The starting design was a 94-residue helical minibinder directed against bacterial virulence-associated protein A.

Target sequence: MPMKNPPHPGDLIKTEVVEALGLNVSKAAEILKVRRATLSDLLNGKAALTPDMALRIEKAFGPDMDHLLRMQLAYDVARTRKHARDISVKRYIPA

Starting binder sequence: SVEETVERVLRSLGLDGITDPFVNFAIRQFMRRNVIVFRLMGEDPEAGAAAAEEMAKQGERLREMLARQGVTPEEIERLFQALRDAALAEYLAQ

In silico complex, binder last:
Amino acid sequence: MPMKNPPHPGDLIKTEVVEALGLNVSKAAEILKVRRATLSDLLNGKAALTPDMALRIEKAFGPDMDHLLRMQLAYDVARTRKHARDISVKRYIPA
Amino acid sequence: SVEETVERVLRSLGLDGITDPFVNFAIRQFMRRNVIVFRLMGEDPEAGAAAAEEMAKQGERLREMLARQGVTPEEIERLFQALRDAALAEYLAQ
């Protein structure tokens, strides 16, 4: 019974990285050398995790960029599957 | 490294078949958090005790995620103990 959406990667990054280190968003953004609003949007699920941000997090805090981006991929796949019926594309059948 | 250590622990416990990316991320953060707790306990016991308490709450989320993957309570406890042991070793190696 899959009524649950997978969490946005930002949700886990917020709790397991930023809050786990005792950082507020402003200090974390300073360390990552990004705008506070950019980081806030990620952590609140308003923006996707980008490869650039994932690398910054790896460099500053340790979690591997690969593992971070796999969460984003899984999130995107799940969201896209939910509206698959709205996308009218037929399988190509070669001659 | 934390990545290599976690992979080794998972293989040793027969849990290396877990592919869910959120579970995999959470396992690695659990180990990293244990290293931080050990460091804080050595430097500032009050801060270390507070960090350990917060980690226990986050451990409950990971337990739920692992249970959904079919990991038994006994396997979960073995994993948590192995990750704590590995984190202590990582801390002492710094």

All structures and outcomes described here were computed, and none was measured in an assay. The binder sat on the target mainly through its second helix. From there, Pro21, Phe22 and Phe25 covered a largely nonpolar patch around target Leu12 and Met71, while Arg28, Gln29 and Arg32 hydrogen-bonded to target His67, Glu16 and Gly62, respectively. Arg61, in the third helix, formed a salt bridge with target Asp11.

With Q58Y applied, predicted binding was reduced. Gln58, in the binder's third helix, had no stable contact with the target, and the tyrosine variant could not be placed reliably. The bulky ring may have fitted poorly, but no lost contact explained the result.

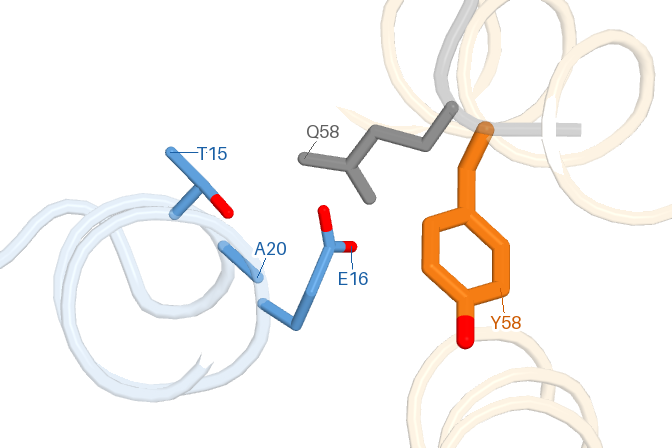
Q58Y near target Thr15, Glu16 and Ala20, with the old side chain in gray, the new one in orange and target residues in blue. Only one of the repeated predictions is pictured each time, with dashes for its possible hydrogen bonds; the discussion ignores those that don't recur across predictions.

Once F22Q was introduced, the modelled interaction weakened sharply. Phe22 had rested against target Pro6, Pro7, Leu12 and Met71, whereas the variant had no well-defined binding mode. A polar amide was probably a poor replacement for an aromatic ring among these hydrophobic side chains.

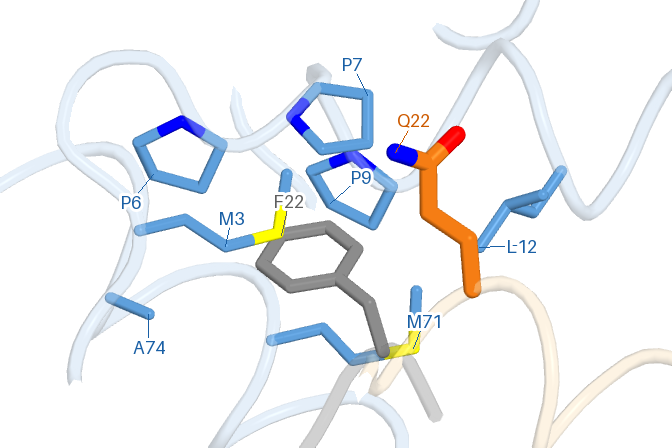
F22Q among target Pro6, Pro7, Leu12 and Met71.

For predicted binding, R33N was highly beneficial, and it was carried forward. In the second helix, Arg33 had only grazed target Ala20, whereas Asn33 hydrogen-bonded to the backbone of target Glu16. Among other shifts, binder Asp20 and Phe22 gained contact with target Met3. The benefit may have come from removing a long, positively charged side chain as much as from the new bond.

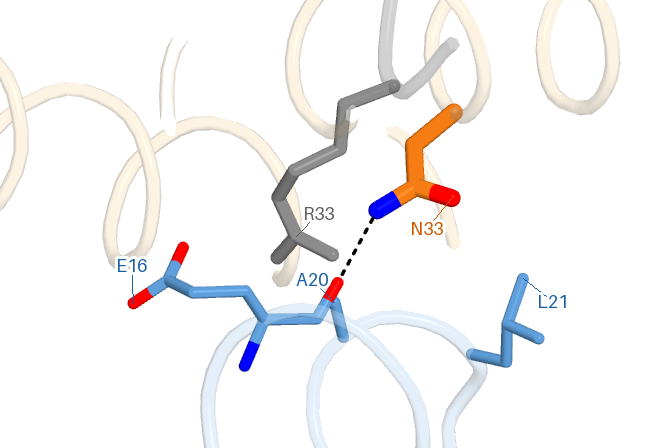
R33N beside target Glu16, Ala20 and Leu21.

Computed affinity following R32E fell far below that of the best design so far. Arg32 had hydrogen-bonded to the backbone of target Gly62 and lain against Gly62 and Pro63, but glutamate made no lasting contact. It is shorter and cannot donate a hydrogen bond to a backbone carbonyl, which plausibly accounted for the loss.

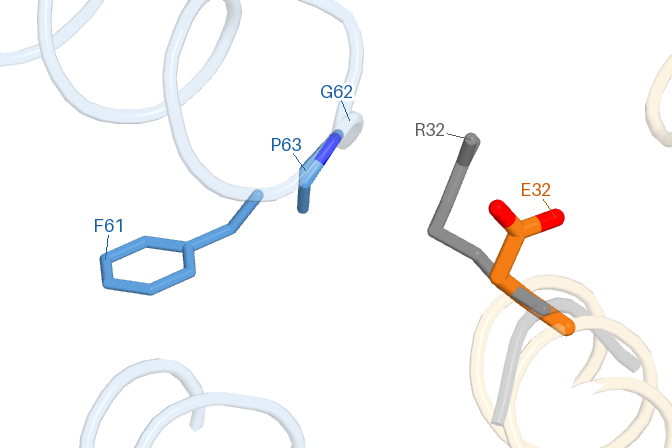
R32E beside target Phe61, Gly62 and Pro63.

Once N33K and R68V were introduced together, the design became a much weaker predicted binder. Lys33 touched target Ala20 but gave up the asparagine's bond to Glu16, while binder position 68, in the third helix, had no consistent contact in either form. The return of a long cation at position 33 was a likely cause, although the two effects were not separated.

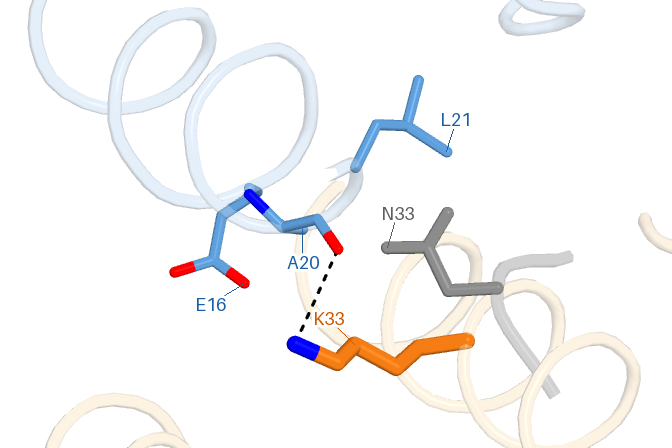
N33K near target Glu16, Ala20 and Leu21.

R61E with R68P left the modelled hold on the target far looser. In the best design so far, Arg61 leaned on target Thr15 and formed a salt bridge with Glu16; the variant could not be positioned with confidence. Charge reversal could have repelled Glu16, and proline could have disrupted the third helix, so neither could be blamed alone.

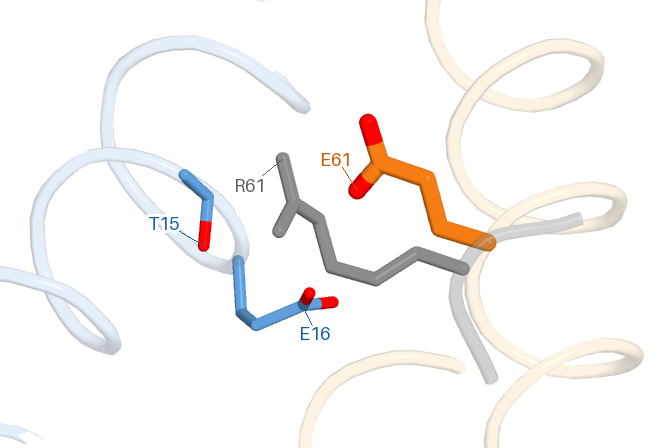
R61E beside target Thr15 and Glu16.

With Q29L applied, binding was predicted to be greatly reduced. Gln29 had touched target Glu16, Val17 and Pro63, of which leucine retained only Glu16. The branched, nonpolar side chain apparently could not span this partly polar site as glutamine did.

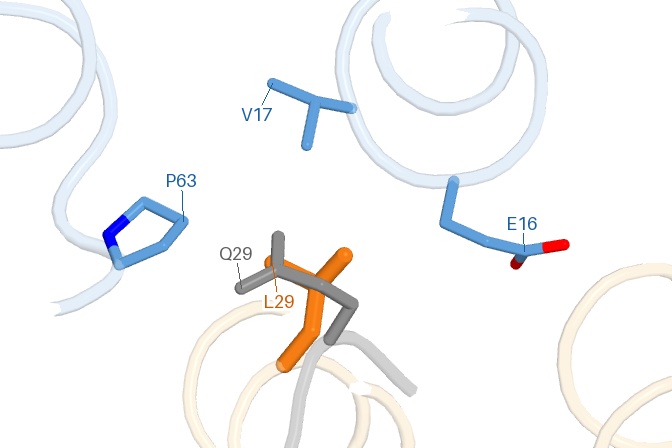
Q29L among target Glu16, Val17 and Pro63.

Once M55A was introduced, the computed interaction strengthened, and the substitution was kept. Neither residue at this third-helix position engaged the target steadily. Elsewhere, binder Pro21 regained target Arg70, while binder Asp20 and Ile36 lost target Met3 and Leu21, respectively. The smaller side chain may have let the helices settle differently, but the contacts gave no clear explanation.

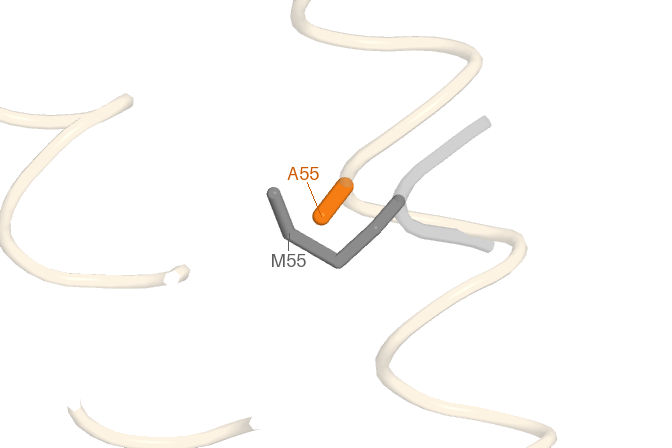
M55A, with no target residue close enough to be drawn.

As far as predicted binding went, P21L was beneficial, and it too was retained. Like the proline, binder Leu21 lay against target Arg70 and Met71, and its backbone also hydrogen-bonded to target His67. A larger, more flexible hydrophobic side chain probably suited the methionine and the aliphatic part of the arginine.

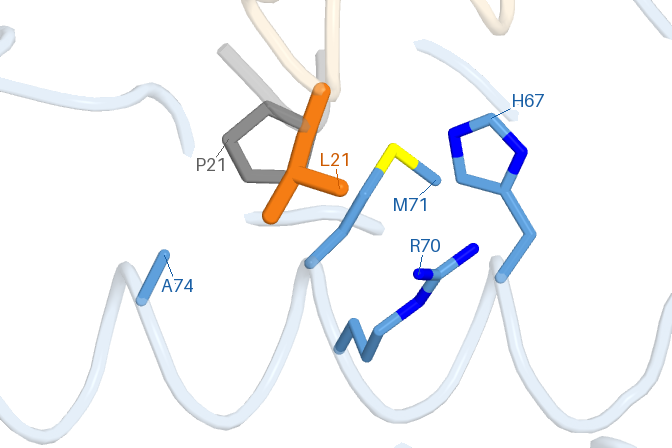
P21L near target His67, Arg70 and Met71.

Expected affinity following F22L and R28E decreased steeply relative to the best design so far. Leu22 kept target Met3, Pro7 and Leu12 but lost Pro6 and Met71. Glu28 still hydrogen-bonded to target His67 but no longer lay against it as arginine had. Both replacements were smaller, and either loss of packing could have contributed.

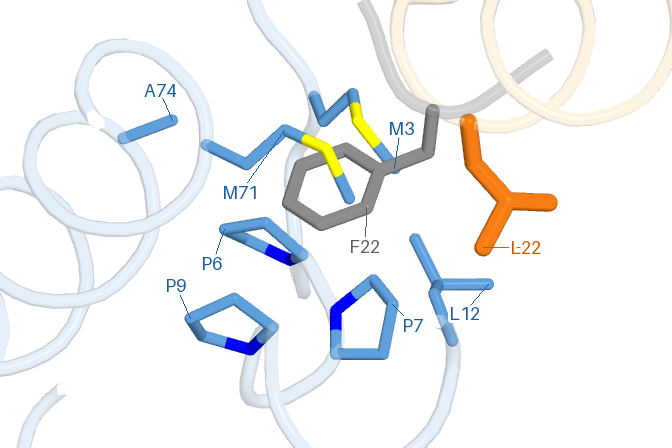
F22L among target Met3, Pro6, Pro7, Leu12 and Met71.

Once F22Q and Q58Y were combined, the design became a far weaker binder in the predictions. No dependable complex emerged to replace the hydrophobic contacts of Phe22 or the hydrogen bonds that Gln58 by then made to the side chain and backbone of target Glu16. This agreed with the earlier effect of each substitution alone.

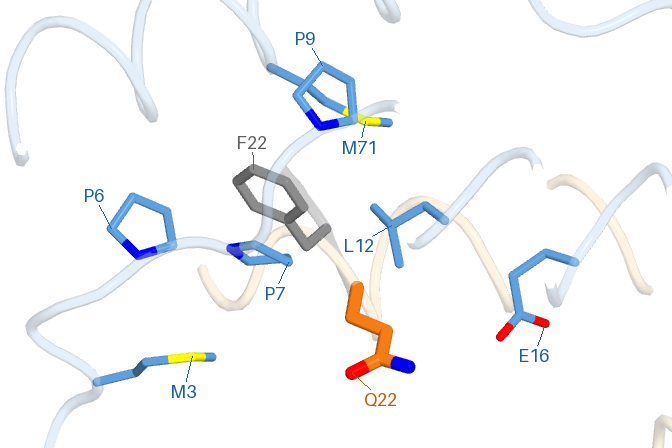
F22Q near target Pro6, Pro7, Leu12, Glu16 and Met71.

A49R with E54R left the predicted hold on the target tighter, and both third-helix substitutions were carried forward. Glu54 had touched only target Ala20, whereas Arg54 hydrogen-bonded to that residue's backbone and extended over target Ala20, Leu21 and Gly22. Arginine may have suited the exposed carbonyls where this target helix ends. Position 49 made no persistent contact before or after, but its contribution could not be excluded.

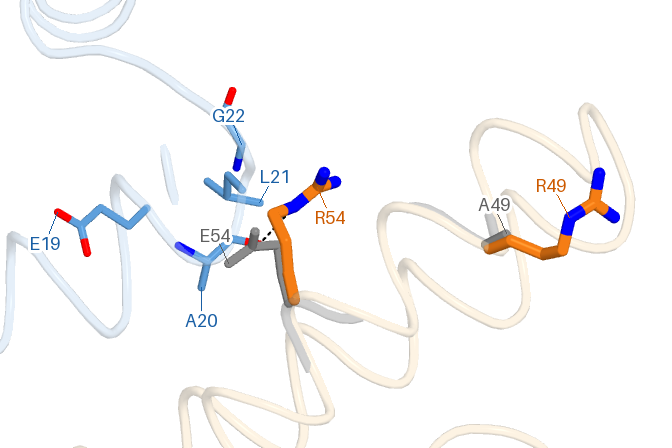
E54R and A49R, with target Glu19, Ala20, Leu21 and Gly22.

With L21R applied, modelled binding was reduced. Arg21 preserved the backbone bond to target His67 and the contact with Arg70, but lost Met71 and brought its own positive charge close to Arg70. Hydrophobic packing had presumably been exchanged for repulsion.

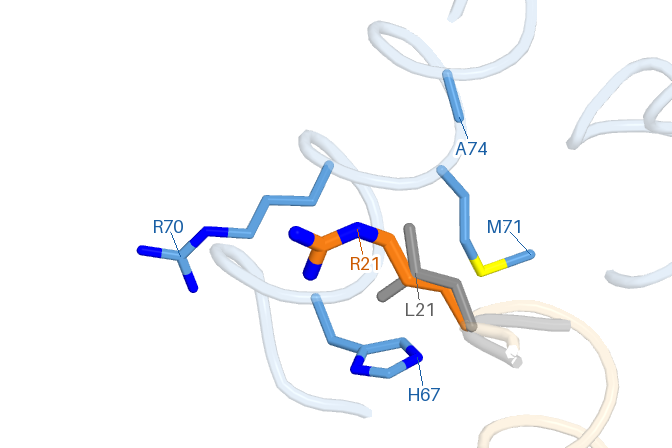
L21R beside target His67, Arg70 and Met71.

Once E3D was introduced, the predicted interaction persisted essentially unaltered. Glu3, in the first helix, had only brushed target Gly62 and Asp64, and Asp3 sat near the like charge of Asp64. Binder Arg28 also lost its contacts with target His67, suggesting that neither binder position was decisive here.

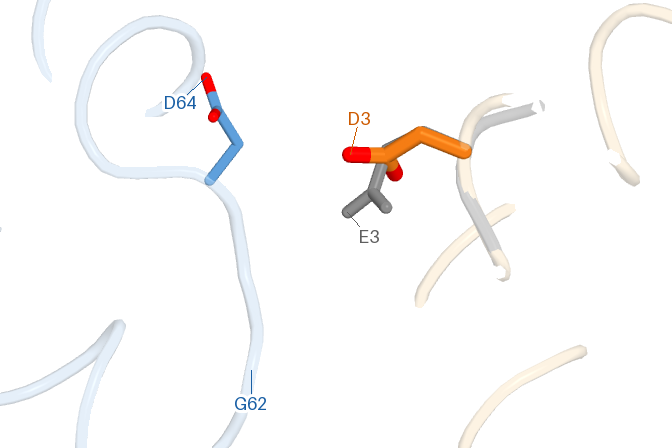
E3D near target Gly62 and Asp64.

For computed binding, R61M was strongly detrimental. Methionine still touched target Thr15 but lacked the arginine's hydrogen bond to the Thr15 backbone and its salt bridge with Glu16. This single substitution suggested that the charged, hydrogen-bonding end of arginine mattered more than its bulk.

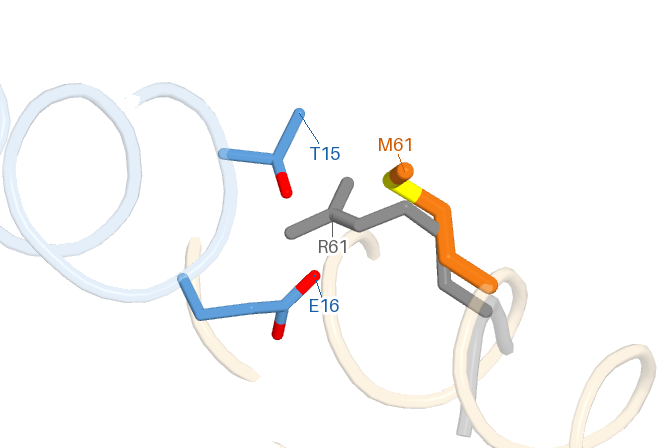
R61M beside target Thr15 and Glu16.

Predicted affinity following N33I was roughly maintained, and asparagine stayed. By this stage Asn33 only skimmed target Ala20 and Leu21, without its earlier bond to Glu16. Isoleucine packed against both, while binder Arg54 lost its packing against Ala20. Tolerance of a nonpolar residue supported the inference that avoiding a long cation here mattered more than forming a hydrogen bond.

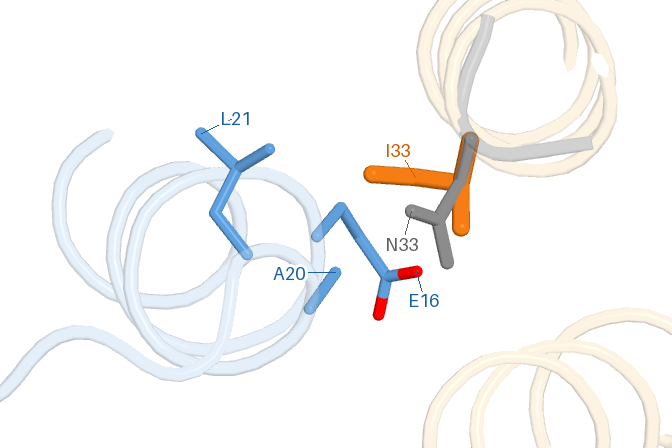
N33I near target Glu16, Ala20 and Leu21.

The best design overall carried P21L, R33N, A49R, E54R and M55A. Its interface was modelled with confidence, and it was predicted to bind far better than the starting design.

Final binder sequence: SVEETVERVLRSLGLDGITDLFVNFAIRQFMRNNVIVFRLMGEDPEAGRAAAERAAKQGERLREMLARQGVTPEEIERLFQALRDAALAEYLAQ

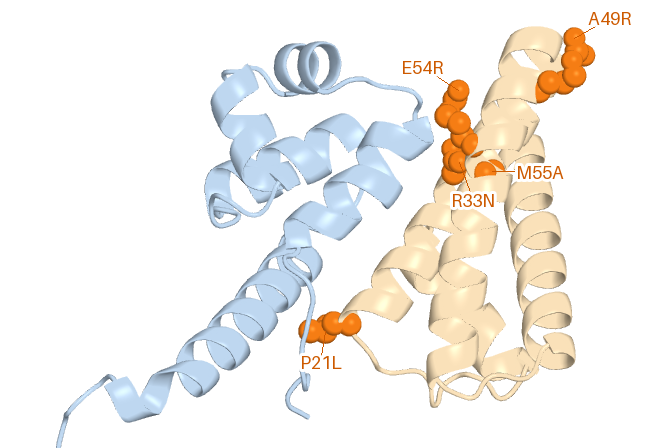
The final complex, with the target in pale blue, the binder in pale orange and side chains that differ from the start as orange spheres.

Against this target, the predictions favored a hydrophobic center on the binder's second helix: leucine at 21 against target Arg70 and Met71, and phenylalanine at 22 among target Met3, Pro6, Pro7, Leu12 and Met71. Binder Phe25 packed broadly beside them, although it was never varied. Around this center they favored long polar side chains, with Gln29 across target Glu16, Val17 and Pro63, Arg32 at the target Gly62 backbone, and Gln58 and Arg61 at target Glu16. Arginine at 54, tested only alongside Arg49, appeared to suit the backbone of target Ala20. An uncharged asparagine or isoleucine served at 33, and alanine was preferred to methionine at 55. The predictions argued against a polar residue at 22, leucine at 29, tyrosine at 58, a long positive side chain at 21 or 33, and giving up arginine at 32 or 61.